# Variants of a minibinder against a bacterial clan AA aspartic protease

Target, a bacterial clan AA aspartic protease: MIQGVVSPDGVPTIQVQVANQEWAATIDTGFNGDLELPEALRTSLNIRDTFGLVKFALAGGQTIEEYVYIVDFPFDGRLVEAAVTFVSDNQILIGTRLLQDYWLQINFVTRTVALERVAAVS

Starting binder: MTTEERFNSLLQYAYDLAQELLDDGIITQEQYDALVDIADDSEGMYEKFKDSGEAKKVDYAFWALRNLIRQLEGYKAAAQ

Predicted structure:
């Protein structure tokens, strides 16, 4: 189980470990990938493998290319395999693909975030 | 249905939908070529990892292909 907070700006966050340091990471329910990391962290990580240059379709018929890495990422007390893109932003984004087994609770009144891994069977 | 059959079915659907959009004038030949290239990339990812025993990497190939399909369906919907 992971506990986090809603920031003063109204952004749900949790703490994650990247390059042996703790960082605030944004939970972004509009991002359906695994993980976005700041470019500045790329050289500090142990990159396991790569998907290589991956093309993505955008609204309006345009495409972009991003280099996608495979990283062993500490998450919820275990190492998970994450597809990572590196961006110029200084934010860490957690996407819904990483949260497939989780019940996400965000309480904007108490400013609390909880992620609970859900068993498939009652 | 096998995992490979499921992937190939999605792949064929993506190619068919892109062709439909081109035939209907919804996308240009340049856009079609770029979109089909994305489908080819997802197939390349699937082929690279399908025999590796690494289920999560194979799942990423499915995810990439499904994202392409979602965008293609969006282009069709926007044209109606």
């Amino acid at each position: 189980m992971i506990q986090g907070v809603v920031s003063p700006d109204g952004v749900p966050t949790i703490q994650v470990q990247v390059a042996n340091q703790e960082w605030a990471a944004t939970i972004d329910t509009g991002f359906n990938g695994d993980l976005e990391l700041p470019e500045a962290l790329r050289t500090s990580l142990n990159i396991r493998d790569t998907f290589g240059l991956v093309k993505f379709a955008l609204a309006g018929g345009q495409t972009i290319e991003e280099y996608v890495y495979i990283v062993d990422f500490p998450f919820d007390g275990r190492l998970v395999e994450a597809a990572v893109t590196f961006v110029s932003d200084n934010q860490i984004l957690i996407g819904t693909r990483l949260l497939q087994d989780y019940w996400l609770q965000i309480n904007f009144v108490t400013r609390t975030v909880a992620l609970e891994r859900v068993a498939a069977v009652s | 249905m096998t995992t490979e059959e499921r992937f190939n079915s999605l792949l064929q659907y993506a190619y068919d939908l892109a062709q439909e959009l081109l035939d209907d004038g919804i996308i240009t030949q340049e856009q079609y070529d770029a979109l089909v290239d994305i489908a080819d990339d997802s197939e390349g990812m699937y082929e690279k990892f399908k025999d590796s025993g690494e289920a999560k990497k194979v799942d990423y190939a499915f995810w990439a292909l499904r994202n392409l399909i979602r965008q293609l369906e969006g282009y069709k919907a926007a044209a109606q």

All structures and changes in binding described here are computational predictions, not measurements.

## 1. p.Lys56Met

The p.Lys56Met mutation is predicted to enhance affinity and becomes the baseline. Lysine, in binder helix 3, offers only a backbone hydrogen bond to target Arg97. Methionine keeps it and packs against target Glu81, Ala82 and Ala83, which probably outweighs a lost hydrogen bond between binder Lys48 and target Thr50.

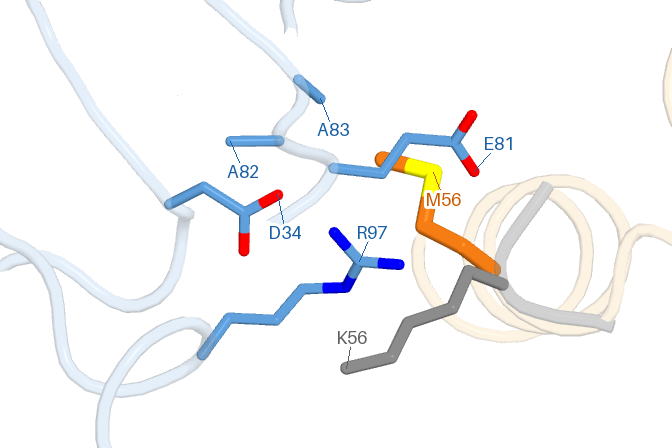
The p.Lys56Met site (old side chain gray, new orange), with target Glu81, Ala82, Ala83 and Arg97 in blue. In every panel, a dashed line is a polar contact in that particular model; the text follows the consensus of the predictions, so the two can differ.

## 2. p.Ala34Glu/p.Gly53Ala/p.Lys57Arg

This combination is expected to weaken binding greatly and is dropped. In the baseline, binder Ala34 grazes target Thr63, the binder's loop residue Gly53 has no stable contact, and binder Lys57 pairs with target Glu81. The variant cannot be placed reliably, leaving the cause unresolved.

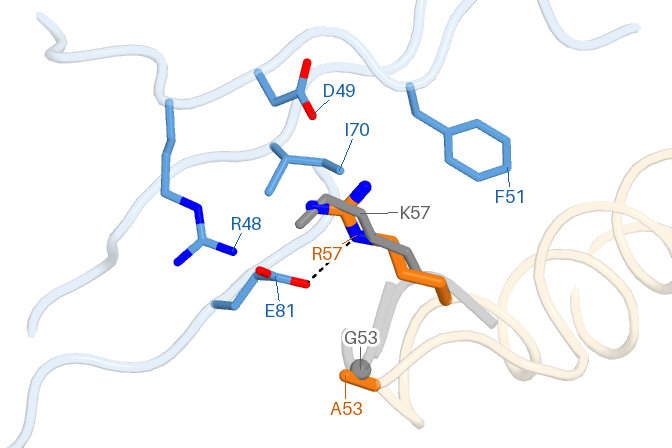
The p.Lys57Arg and p.Gly53Ala sites, with target Asp49, Phe51 and Glu81.

## 3. p.Leu35Val/p.Leu68Phe/p.Arg70Leu

The prediction is a much worse binder, so the baseline stands. The original side chains only brush the target, at Ala57, Thr63 or Asn32. No reliable complex emerges, and such marginal contacts do not explain the loss.

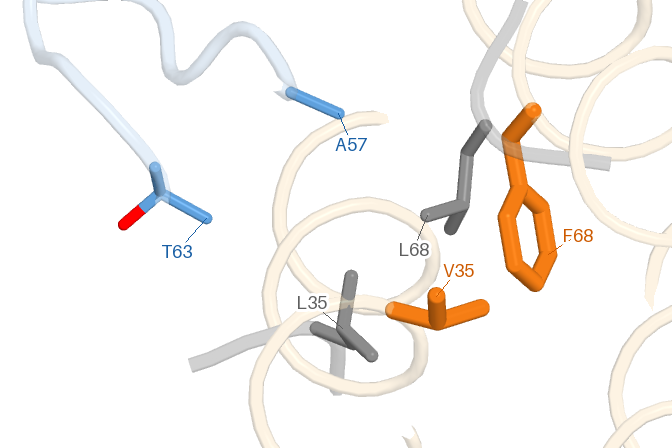
The p.Leu35Val and p.Leu68Phe sites, with target Ala57 and Thr63.

## 4. p.Met45Tyr/p.Leu68Asn/p.Tyr75Trp

The computed effect on binding is negative, and the set is discarded. Binder Tyr45 adds contacts with target Leu53 and Val54, while binder Asn68 has no steady partner. Tryptophan shifts a hydrogen bond from the backbone of target Leu58 to that of Ala59 and leaves target Gly60. No single mutation can be blamed.

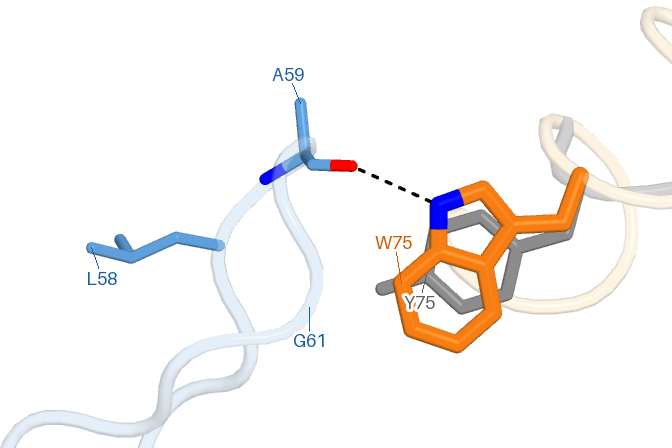
The p.Tyr75Trp site, with the old binder overlaid on the new pose beside target Leu58, Ala59 and Gly61.

## 5. p.Ala64Ile

Modelled binding is far stronger for p.Ala64Ile, which becomes the baseline. Alanine, in binder helix 3, makes no lasting contact, whereas isoleucine reaches target strand residues Val54 and Phe56. The larger branched side chain probably buries hydrophobic surface that a methyl group cannot cover.

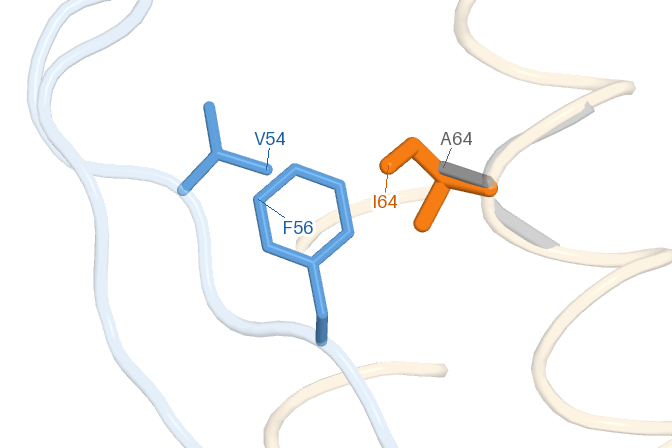
The p.Ala64Ile site, with target Val54 and Phe56.

## 6. p.Tyr60Val

The p.Tyr60Val mutation leaves predicted affinity about the same and is not adopted. Valine keeps target Phe51 but loses Ala83, while binder Phe49 regains target Phe51. An aromatic ring therefore seems dispensable here.

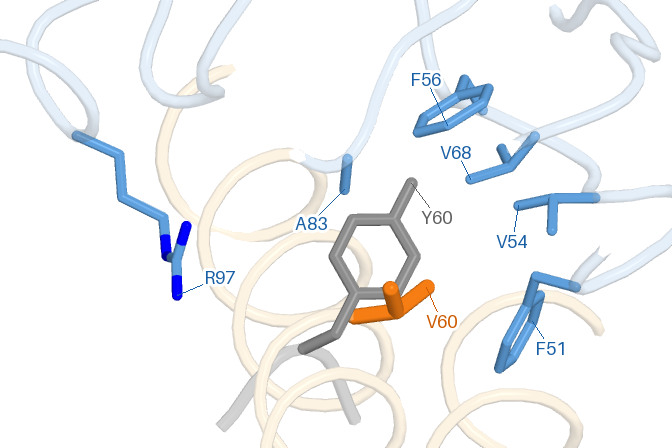
The p.Tyr60Val site, with target Phe51 and Ala83.

## 7. p.Met56Trp

In the modelled complex, p.Met56Trp is a strongly affinity-reducing change, so methionine stays. Tryptophan touches target Ile70 and Glu81 but gives up Phe51, Ala82 and Ala83. Salt bridges to target Lys55 and Arg97 also disappear. The rigid indole may fit less readily than a slender, flexible chain.

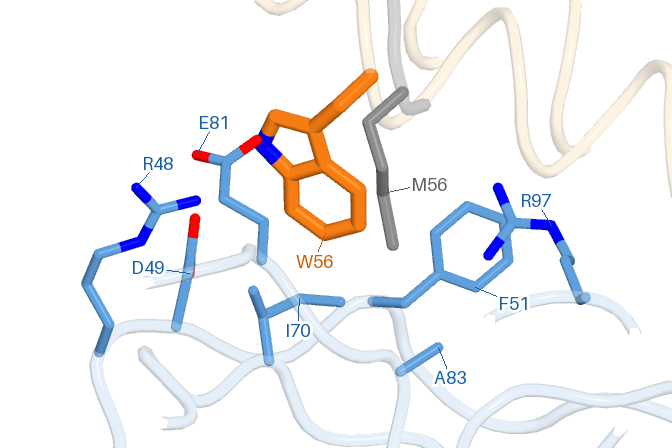
The p.Met56Trp site, with target Phe51, Ile70, Glu81 and Ala83.

## 8. p.Arg66Glu

The p.Arg66Glu mutation is expected to leave binding essentially as is, and the baseline stands. Neither side chain engages the target steadily in this background, which probably explains why the charge reversal is tolerated.

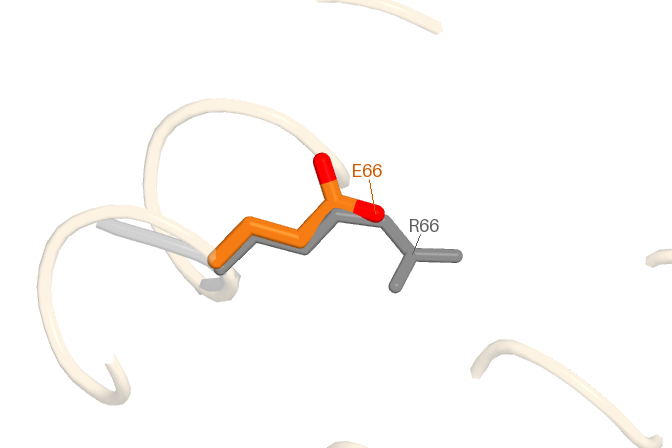
The p.Arg66Glu site, with no target residue near enough to draw.

## 9. p.Tyr75Leu

The p.Tyr75Leu change is predicted to be roughly neutral and is not adopted. Tyrosine, late in binder helix 3, covers target Leu58 through Gly61 and hydrogen-bonds to that backbone. Leucine covers only target Gly60 and Gly61, but a new hydrogen bond from binder Asn67 to target Ala57 may compensate.

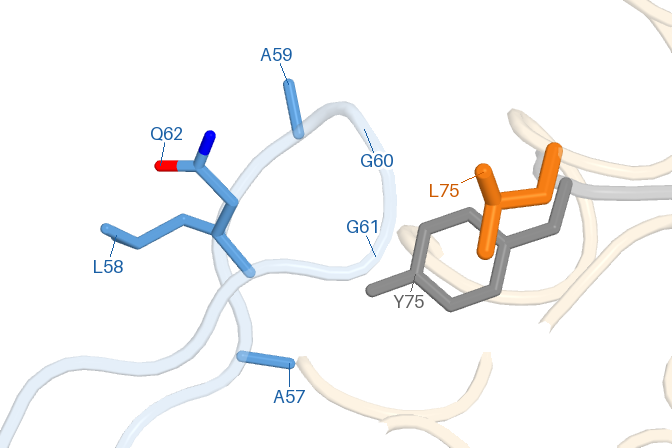
The p.Tyr75Leu site, with target Ala57 through Gln62.

## 10. p.Gln31Leu/p.Tyr60Thr/p.Gln71Lys

The predicted effect on binding is strongly negative, and the set is dropped. Binder Leu31 still touches target Gly61, and binder Thr60 trades target Ala83 for a hydrogen bond to Arg97. Binder Lys71 loses glutamine's packing against target Leu58 and its bond to the Ala59 backbone, a plausible cost that is not tested alone.

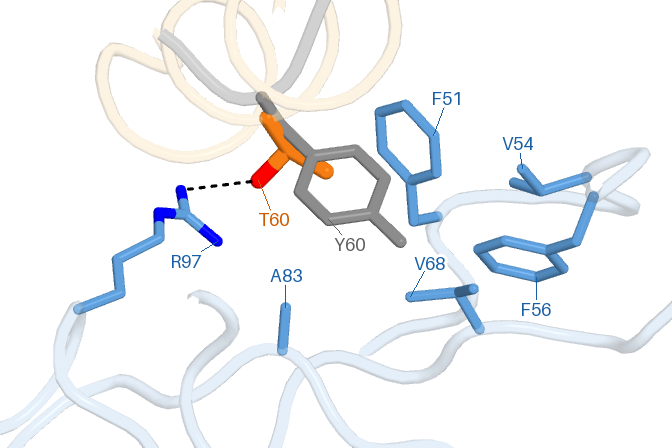
The p.Tyr60Thr site, with target Phe51, Ala83 and Arg97.

## 11. p.Leu35Phe/p.Met56Lys/p.Lys57Tyr

Computed binding falls far below the baseline, which is retained. Binder Phe35 rests on target Ala57. Binder Lys56 pairs with target Asp49 and Glu81 but leaves Ala82 and Ala83, while binder Tyr57 cannot keep lysine's salt bridge to target Asp49. Lost bridges from binder Asp37 and Asp59 may add to the cost.

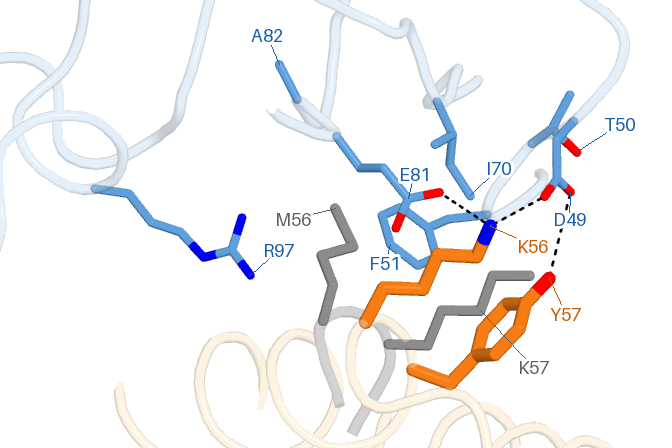
The p.Met56Lys and p.Lys57Tyr sites, with target Asp49, Phe51 and Glu81.

## 12. p.Met56Lys/p.Tyr60Val/p.Tyr75Leu

These mutations improve predicted affinity and form the new baseline. Binder Lys56 now makes a salt bridge to target Asp34 while preserving methionine's packing on target Glu81, Ala82 and Ala83. Binder Val60 holds target Phe51, and binder Leu75 holds target Gly60 and Gly61. Those two mutations are each neutral alone, suggesting that the gain comes from lysine in this setting or from the combination.

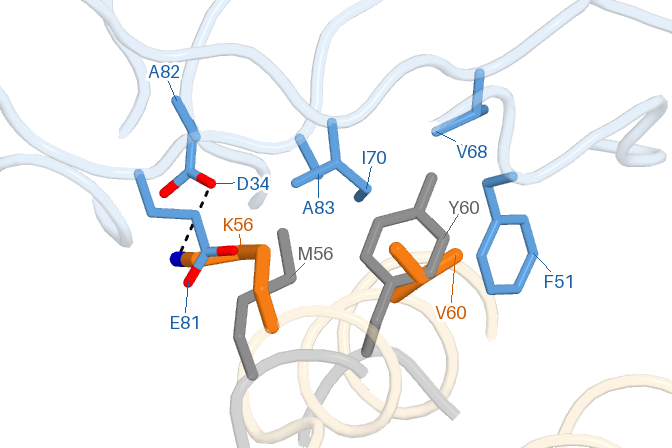
The p.Met56Lys and p.Tyr60Val sites, with target Asp34, Phe51, Glu81 and Ala83.

## 13. p.Leu75Gln

The p.Leu75Gln mutation is modelled as strongly affinity-reducing, so leucine stays. Glutamine keeps target Gly60 but loses Gly61, and binder Trp63 leaves target Phe31. A polar amide that gains no hydrogen bond is probably a poor cover for this glycine loop.

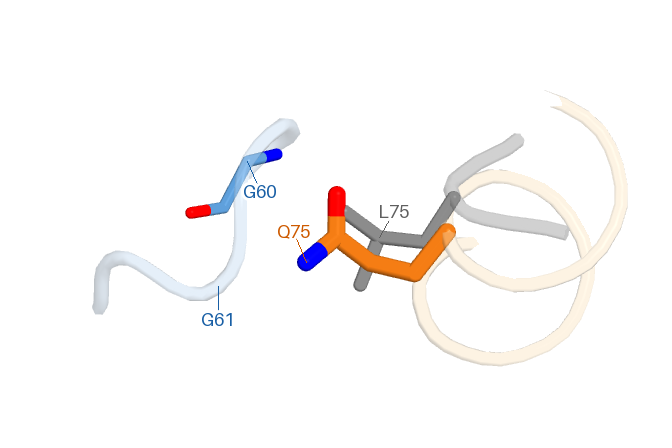
The p.Leu75Gln site, with target Gly60 and Gly61.

## 14. p.Trp63Tyr/p.Asn67Trp/p.Leu75Gln

This set is expected to weaken binding sharply and is discarded. In the baseline, binder Trp63 lies among target Phe31, Asn32, Gly33, Phe56, Val68 and Ala83, and binder Asn67 bonds to the target Ala57 backbone. The variant has no dependable pose. Because p.Leu75Gln is very costly alone, the share of the other mutations is unknown.

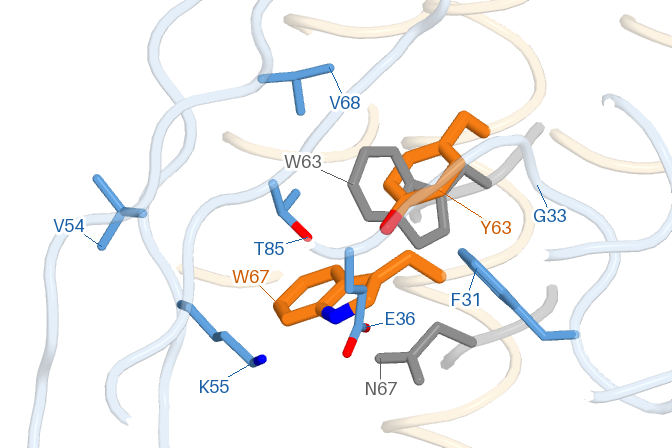
The p.Trp63Tyr and p.Asn67Trp sites, with target Phe31, Gly33 and Val68.

## 15. p.Leu75Pro

The p.Leu75Pro variant is predicted to be a worse binder and is not kept. Proline loses leucine's contacts with target Gly60 and Gly61 and may also disturb the helix. The contacts do not readily explain why it costs less than glutamine.

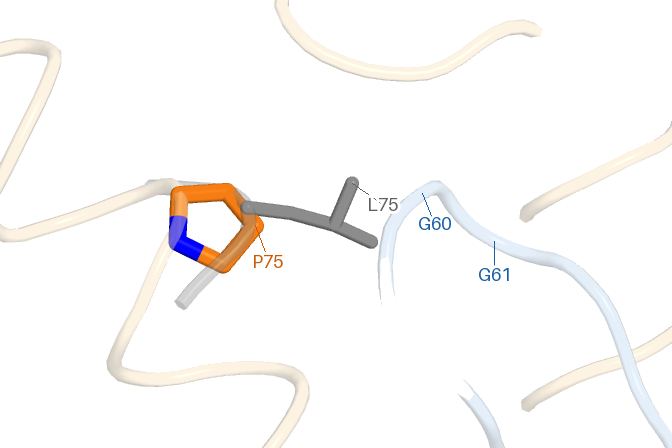
The p.Leu75Pro site, with target Gly60 and Gly61.

## 16. p.Lys57Arg/p.Phe62Tyr/p.Leu75Phe

The modelled effect on binding is negative, and the baseline stands. Binder Arg57 keeps the bridge to target Asp49 and adds Ile70, binder Tyr62 remains peripheral, and binder Phe75 still covers the glycine loop. These contacts explain little, although the separation of binder Ile64 from target Val54 may contribute.

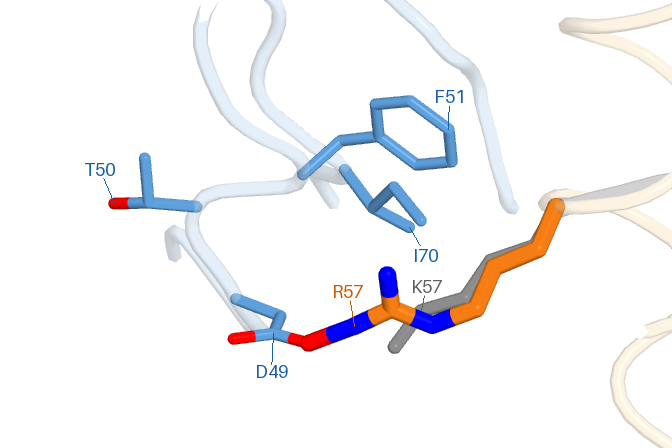
The p.Lys57Arg site, with target Asp49, Phe51 and Ile70.

## 17. p.Ala34Lys/p.Leu35Phe/p.Met45Phe

Predicted binding is lower than for the baseline, so these helix 2 mutations are dropped. Binder Lys34 stays marginal, binder Phe35 gains packing on target Ala57, Gly61 and Thr63, and binder Phe45 loses target Val54. Binder Asp59 also approaches the like-charged target Asp34. These costs may outweigh the added packing.

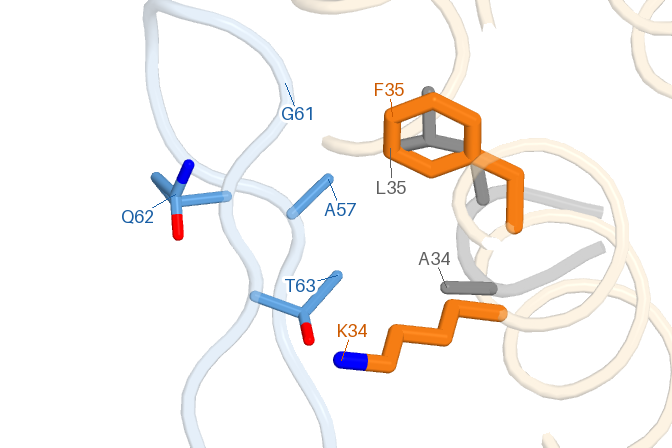
The p.Leu35Phe and p.Ala34Lys sites, with target Ala57, Gly61 and Thr63.

## 18. p.Met45Tyr/p.Ile64Val/p.Arg66Glu

This combination improves computed affinity and is carried forward. Binder Tyr45 keeps target Phe51 and Val54, while binder Val64 retains only target Phe56. Binder Glu66 exchanges arginine's packing on target Asn32 for a salt bridge to Arg97. That bridge may help, but p.Arg66Glu alone is neutral on an earlier baseline, so the credit belongs to the set.

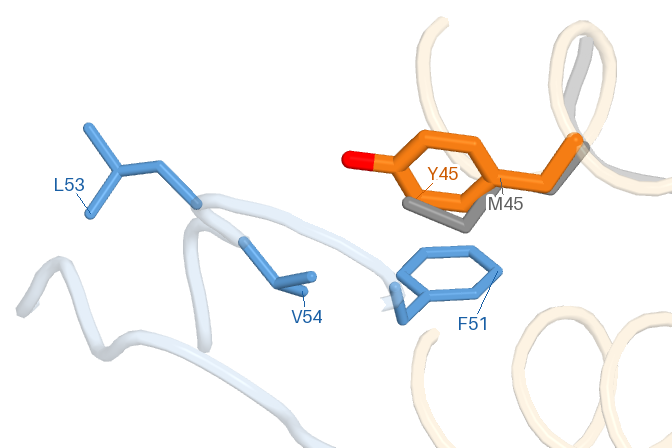
The p.Met45Tyr site, with target Phe51, Leu53 and Val54.

## What the predictions favor

Variant 18 ranks best overall, with predicted binding far stronger than that of the starting binder.

Final binder: MTTEERFNSLLQYAYDLAQELLDDGIITQEQYDALVDIADDSEGYYEKFKDSGEAKKVDVAFWVLENLIRQLEGLKAAAQ

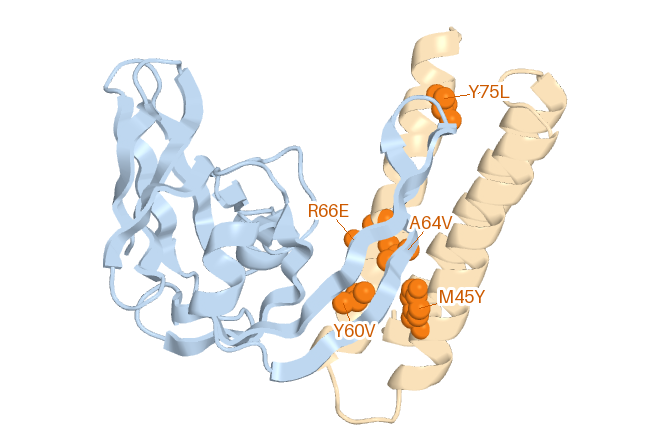
The final complex, with the target pale blue, the binder pale orange and side chains that differ from the start as orange spheres.

The predictions favor hydrophobic cover for target Phe51, Val54 and Phe56. The clearest gain comes from a branched aliphatic residue at binder position 64, with binder Ile38, Tyr45, Phe49 and Val60 covering the same surface. Binder Trp63 packs broadly, and binder Asn67 and Gln71 hydrogen-bond to the target backbone, although none of these three is tested alone.

Around this core, the best design pairs binder Lys56 and Lys57 with target Asp34 and Asp49, and binder Asp59 and Glu66 with target Arg97. Binder position 56 favors a flexible chain, methionine or lysine depending on its neighbors, and position 75 favors leucine or tyrosine against the target's glycine loop.

In the binder, the predictions disfavor alanine at 64, tryptophan at 56, and glutamine or proline at 75. Replacements of binder Lys57, Trp63, Asn67 or Gln71 occur only in losing combinations, so they call for caution without being individually implicated.